A tyrosine on a loop of YolD, a protein from Schleiferilactobacillus, sits amid the site covered by a helical, 78-residue minibinder. Around it lie aliphatic side chains, charged groups and the target's N-terminal stretch. All structures and binding outcomes here come from computation, and none has been measured.

Target sequence: MNMAKSQDLQEISALLDRSLANEAPVKIKTIDHRTLGGIVTGFENGTVKPYFERRTVFLNTQKGMKRIKQYSIQQVLAQ

Starting binder: MSFEEESEAFKRALARGAENDEEGGLGKAFLREATRRFRRLIRAARGSPEYREEARNLLERVRAFSPAAYEELRRELQ

Predicted starting complex, target first:
Amino acid sequence: MNMAKSQDLQEISALLDRSLANEAPVKIKTIDHRTLGGIVTGFENGTVKPYFERRTVFLNTQKGMKRIKQYSIQQVLAQ
Amino acid sequence: MSFEEESEAFKRALARGAENDEEGGLGKAFLREATRRFRRLIRAARGSPEYREEARNLLERVRAFSPAAYEELRRELQ
């Protein structure tokens, strides 16, 4: 069994928080299979629906700052 | 379609919604498409505990843009 599994959202959130706090590099795989590497430099909280943190993740990559909706992230790996 | 194909279709719809999410929510068209895809995913997961678990993981992402759709689909997935 080698089905790609989506990572738990709580785990994703924790790894992103750790990257910000520790300036630690991460690799992010989006749900449409793009891969981005970098260090999280901040978040922008969503302005709609208080049920979830609908964060935009700011990722500093070699090719510049990228903005990623956290809910579109499939997996985060600490580097 | 297989579970894998339905899962990929759902993920593509969600990714397109995320690209067009200017105020923290998916556009109406992408929300409707993601919901339609998810119902197909539920059917494709029938009889497979592993597929049902992945469907639950994906469903948590629906909550991020529509708590109402999340509750409806959660009941259908049960």

The binder's first and third helices meet around that tyrosine, Tyr71. Each trial makes one or more substitutions in the binder and compares the variant with the running best, initially the starting design.

## Trial 1: A64M

What's the verdict on A64M? Neutral: predicted binding is about the same, so alanine stays. In helix 3, Ala64 rests against the target's Tyr71 and hydrogen-bonds through its backbone to Arg54. Methionine keeps both contacts and reaches the target's Glu53, while binder Asp21 gains a salt bridge to Arg54. The extra bulk apparently fits without adding much.

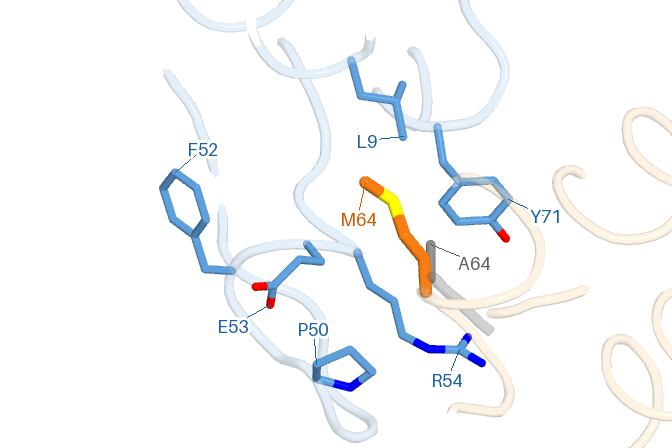
A64M near the target's Glu53, Arg54 and Tyr71, with the old side chain in gray, the new one in orange and target residues in blue. Dashes in these pictures mark polar contacts in a single prediction; the description keeps to bonds found in a majority of the models.

## Trial 2: Y51K/R61K

What does Y51K/R61K do to the interaction? The model loosens it drastically, and the pair is dropped. In helix 3, binder Tyr51 lay against the target's Met3, while Arg61 hydrogen-bonded to the backbone of Gln7 and Ile73 and leaned on Leu9 and Tyr71. The variant cannot be placed reliably. Lysine lacks both tyrosine's ring and arginine's branched array of hydrogen-bond donors, so either loss could matter.

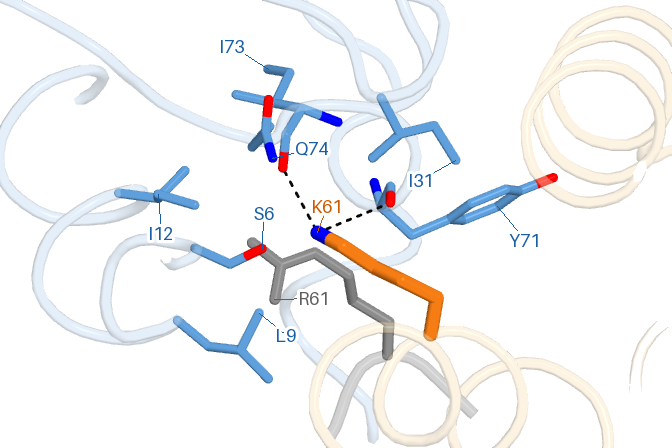
R61K with the target's Leu9, Tyr71 and Ile73.

## Trial 3: E60Q

Which way does E60Q shift affinity? Upward, by prediction, making this the running best. Glu60, in helix 3, only packed against the target's Leu9. Glutamine keeps that contact, touches and hydrogen-bonds to Asp8, and bonds to Leu9's backbone. Trading a negative charge for an amide that can donate hydrogen bonds plausibly suits the acidic neighbor. Elsewhere, binder Asp21 and Glu22 gain salt bridges to the target's Lys69.

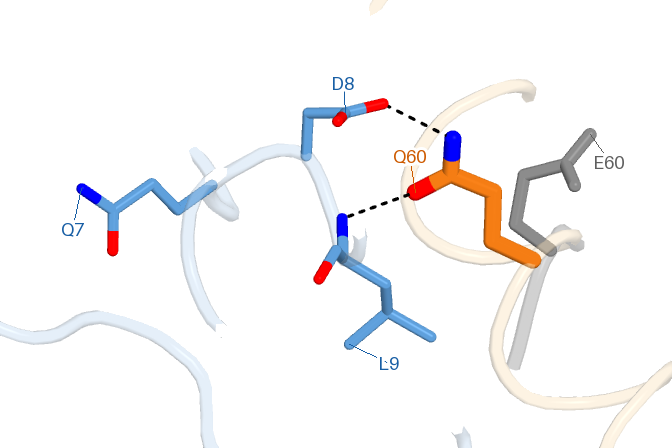
E60Q beside the target's Gln7, Asp8 and Leu9.

## Trial 4: E54Q

What is the net effect of E54Q? A loss in computed binding, so glutamate stays. Binder Glu54, in helix 3, packs against the target's Met3, Lys5 and Ser6 and hydrogen-bonds to Ser6's side chain and backbone. Glutamine holds none of this steadily. Binder Asn57 also loses Ser6, and Gln60 its bond to Asp8, although Arg61 picks up contacts. The side chains are similar in size, which suggests that the carboxylate matters.

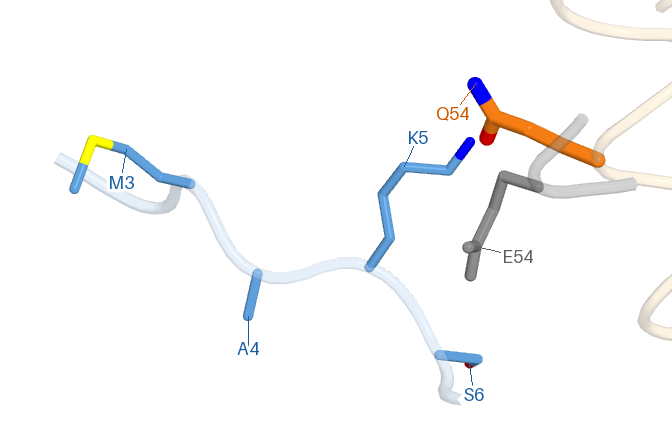
E54Q alongside the target's Met3, Lys5 and Ser6.

## Trial 5: E8M/A64S

What follows for target engagement from E8M/A64S? It is predicted to be far weaker, and neither substitution is kept. In helix 1, methionine still touches the target's His33 but cannot make Glu8's hydrogen bond to it. Ser64 turns alanine's packing against the target's Glu53 into a hydrogen bond, keeping Arg54 and Tyr71. Binder Asp21 loses its hold on Lys69 and Tyr71, while Glu19 and Glu22 find new partners. Either substitution could be behind this costly rearrangement.

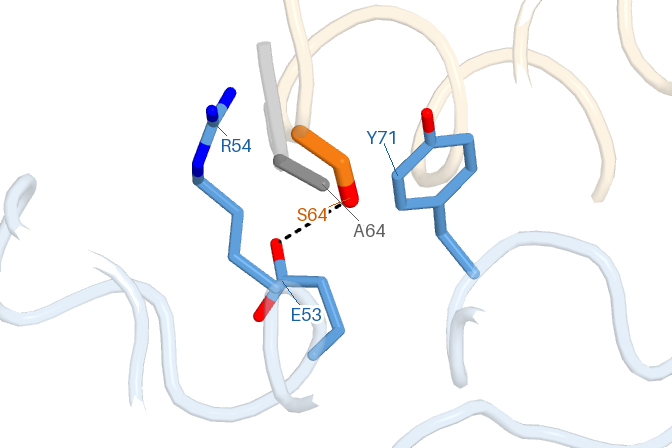
A64S with the target's Glu53, Arg54 and Tyr71.

## Trial 6: P67G

How does P67G fare? Modelled binding is essentially unchanged, and proline remains. Pro67, in helix 4, sits against the target's Tyr51, which glycine only grazes. Binder Phe65 gains contact with Tyr71 as Leu14 loses it. The proline's packing seems dispensable.

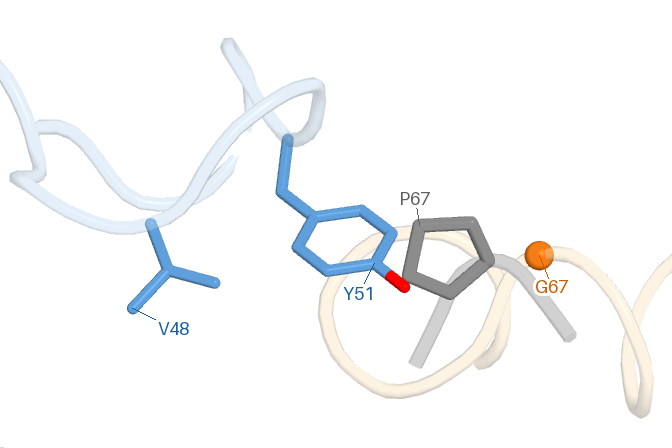
P67G near the target's Val48 and Tyr51.

## Trial 7: E4S

What does E4S do to the interaction? Nothing notable in the prediction, so the running best stands. Glu4, in helix 1, merely brushes the target's Met1, and serine has no lasting partner. Phe65 again replaces Leu14 against the target's Tyr71, and Ala64 loses its backbone bond to Arg54. Position 4 looks peripheral.

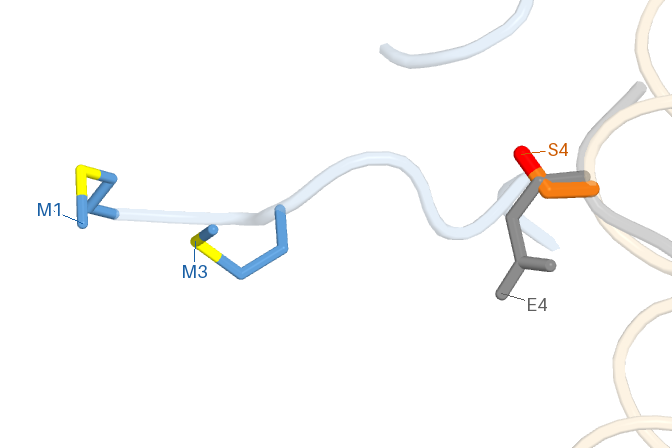
E4S near the target's Met1 and Met3.

## Trial 8: G27T/R63Y

In which direction does G27T/R63Y move affinity? It is expected to rise, and both substitutions are carried forward. Loop position 27 makes no stable target contact with either residue. In helix 3, Arg63 lay against the target's Tyr51, whereas Tyr63 packs against its Pro50 and Glu53. Binder Phe65 gains Tyr71, while Leu14, Glu22 and Pro67 each give up a contact. Aromatic rings often pack well against proline, but threonine could also help by restricting the loop, so the credit cannot be assigned.

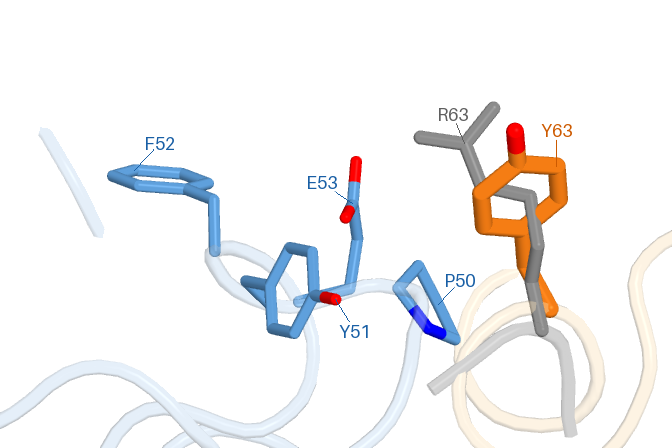
R63Y beside the target's Pro50, Tyr51 and Glu53.

## Trial 9: N57D/L58A

What is the net result of N57D/L58A? A large predicted loss, and the pair is discarded. In helix 3, Asn57 touched the target's Ser6 and hydrogen-bonded to its backbone, while Leu58 hardly reached it. No dependable bound structure emerges. Aspartate removes a hydrogen-bond donor and adds negative charge near the target's Asp8, and alanine may weaken the binder's own packing. Either could be responsible.

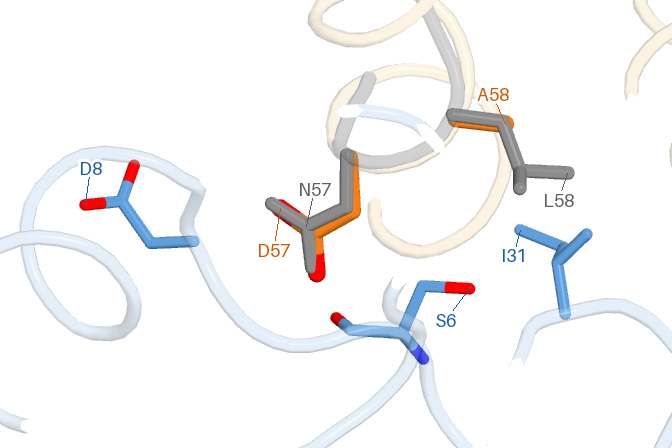
N57D/L58A laid onto the earlier design's pose, with the target's Ser6, Asp8 and Ile31.

## Trial 10: E54M

What does E54M mean for engagement? The model makes it weaker, so Glu54 stays. Methionine retains none of glutamate's contacts with the target's Lys5 and Ser6. The binder also loses Asp21's salt bridge to Lys69 and Gln60's packing against Asp8. A nonpolar chain is presumably a poor replacement for a charged hydrogen-bond acceptor.

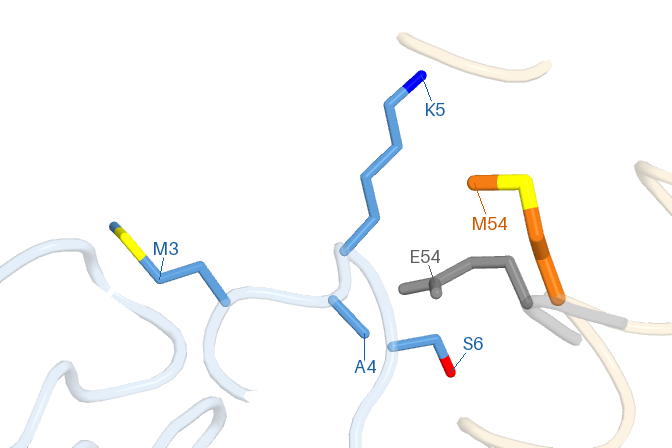
E54M alongside the target's Lys5 and Ser6.

## Trial 11: F65Q

What's the verdict on F65Q? Neutral in the computation, leaving phenylalanine in place. Both residues, at the end of helix 3, pack against the target's Tyr71, and Gln65 adds a backbone hydrogen bond to Arg54. This contact does not appear to need an aromatic ring.

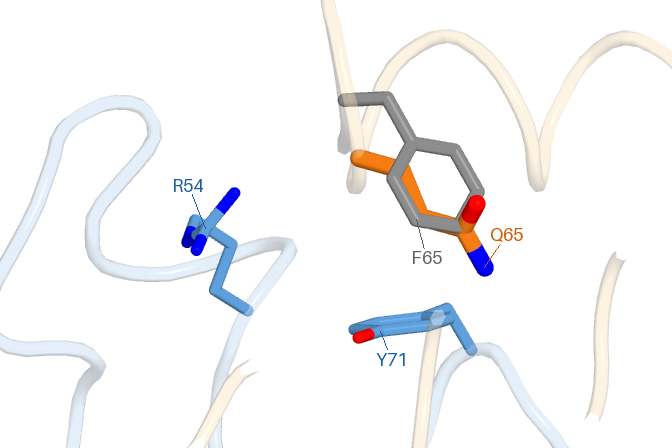
F65Q with the target's Arg54 and Tyr71.

## Trial 12: K11R

How does K11R affect the interaction? It is predicted to loosen, so lysine is retained. Lys11, in helix 1, lies against the target's Ile31. Arginine does too, and adds a hydrogen bond to Ile31's backbone. These contacts don't explain the decline, a reminder that an extra bond need not improve a design.

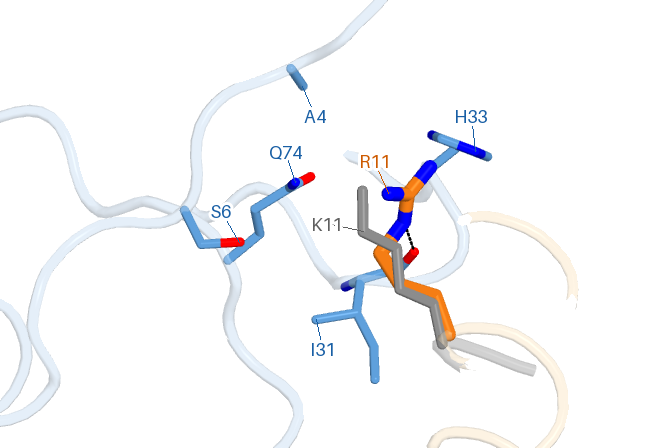
K11R near the target's Ile31, His33 and Gln74.

## Trial 13: G24K/N57V

Which way does G24K/N57V send affinity? Sharply downward, the model predicts, and the running best is unchanged. Gly24 sits in a loop without a regular target partner, while Asn57 bonds to the target's Ser6 backbone. The variant's placement is uncertain. Valine's side chain cannot hydrogen-bond and is less comfortable in helices than many, but replacing glycine might also strain the loop.

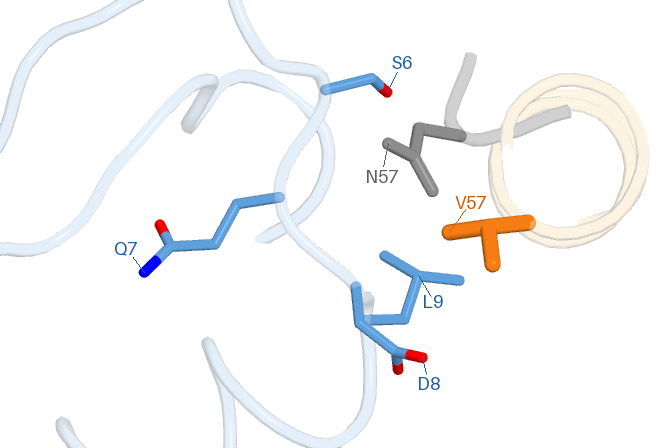
N57V beside the target's Ser6, Gln7, Asp8 and Leu9.

## Trial 14: F3L

What is the net effect of F3L? Computed binding falls, and Phe3 stays. This helix 1 residue touched the target's Met3 in the starting design, but in this comparison neither phenylalanine nor leucine makes a persistent contact. The interface offers no clear explanation.

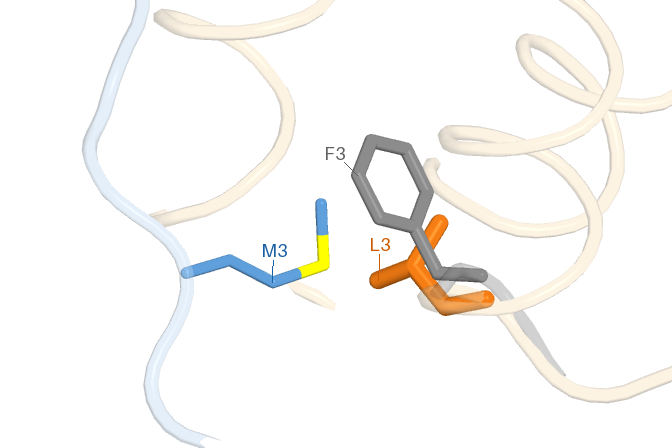
F3L near the target's Met3.

## Trial 15: E54R

What is the consequence of E54R for engagement? It is modelled as much weaker, and the substitution is set aside. Arginine loses glutamate's hold on the target's Lys5 and Ser6. Binder Asn57 also lets go of Ser6, and Asp21's salt bridge to Lys69 disappears. Neutral replacements hurt and a positive one hurts more, consistent with a preference for negative charge beside Lys5.

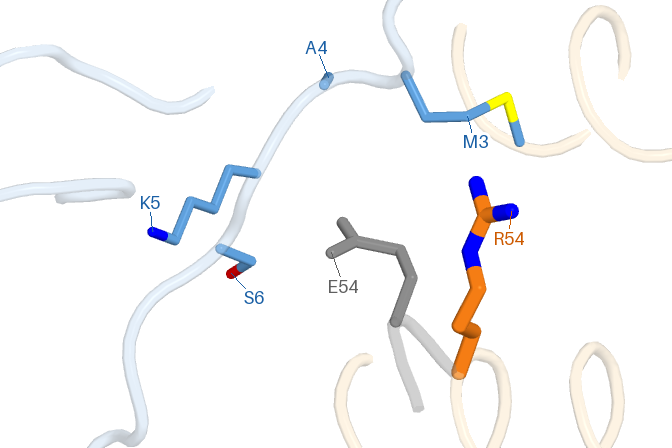
E54R alongside the target's Lys5 and Ser6.

## Trial 16: S66N

How does S66N come out? Favorably: predicted binding improves, and it becomes the running best. Neither serine nor asparagine, in the loop between helices 3 and 4, stays in touch with the target. Yet binder Leu14 now packs against the target's Tyr71 and Ser72, and Glu22 regains its salt bridge to Lys69. The benefit is probably indirect, perhaps through how the loop positions the helices.

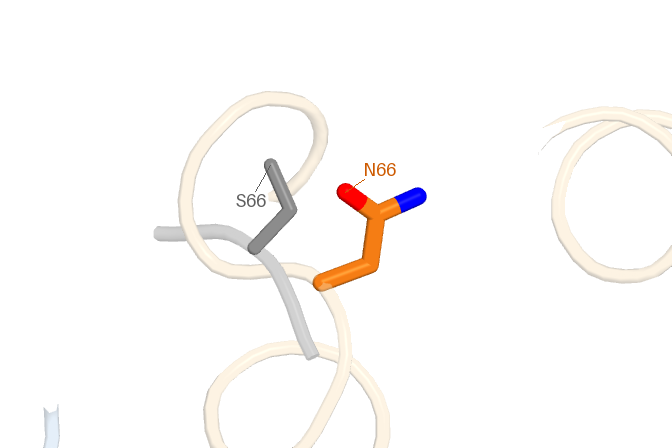
S66N, with no target residue close enough to be drawn.

## Trial 17: K11S/N57Q

What does K11S/N57Q do to the interaction? It loosens it severely in the prediction, and neither is adopted. Lys11 covered the target's Ile31 and Asn57 held Ser6, but the variant has no trustworthy docked arrangement. Serine may be too short to reach Ile31, and glutamine's extra carbon may misplace the amide. Their effects can't be separated.

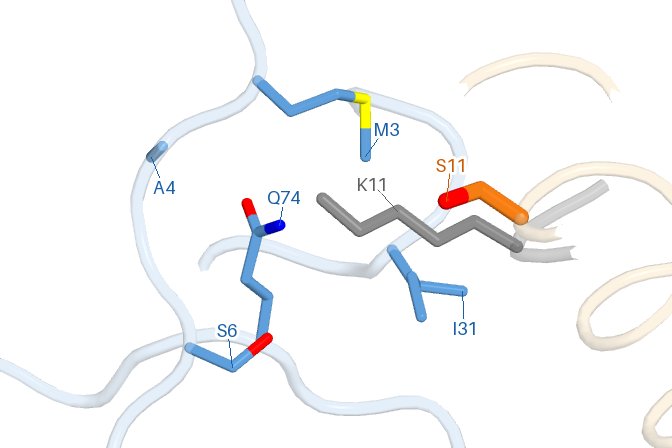
K11S near the target's Ser6, Ile31 and Gln74.

## Trial 18: E8I/R61N

In which direction does E8I/R61N shift affinity? Steeply downward, by prediction, so the running best stands. Again the model cannot settle on a complex. Isoleucine cannot supply Glu8's hydrogen bond to the target's His33, and asparagine is probably too short to bridge Gln7 and Ile73 as Arg61 does. Either or both may account for the drop.

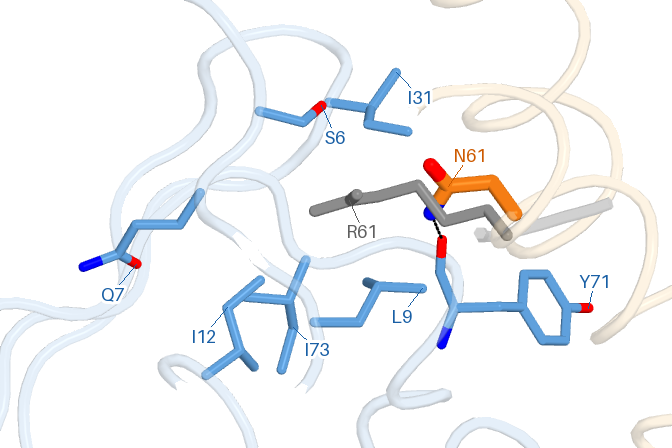
R61N with the target's Gln7, Leu9, Tyr71 and Ile73.

## What YolD wants from a binder

The best design overall comes from trial 16 and carries G27T/E60Q/R63Y/S66N. Its predicted binding is far better than the start's, and its interface is modelled with confidence.

Final binder: MSFEEESEAFKRALARGAENDEEGGLTKAFLREATRRFRRLIRAARGSPEYREEARNLLQRVYAFNPAAYEELRRELQ

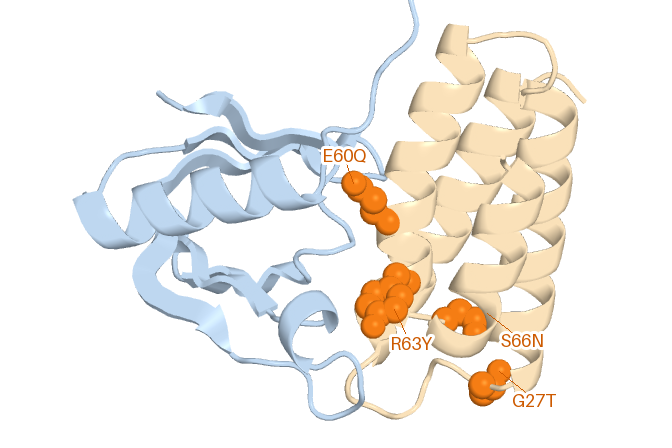
The final complex, with the target in pale blue, the binder in pale orange and side chains that differ from the start as orange spheres.

The predictions favor a precise polar face on helix 3. The clearest preferences are glutamate at binder position 54, by the target's Lys5 and Ser6, and neutral glutamine at 60, by Asp8. Asn57 and Arg61, which bond to target backbone, and Glu8, which bonds to His33, also look worth keeping, although they were only changed alongside other residues.

Around the target's Tyr71, the modelled binder packs Leu14, Ala18, Ala64 and Phe65, with Asp21 and Glu22 supplying negative charge for nearby Lys69. The predictions also favor lysine over arginine at 11, phenylalanine over leucine at 3, asparagine in the loop at 66, and Tyr63 together with Thr27. Positions 4, 64, 65 and 67 each tolerate the single substitution tried. Above all, the computed results argue against removing or reversing the charge at 54, and for caution with any residue that hydrogen-bonds to the target's N-terminal backbone.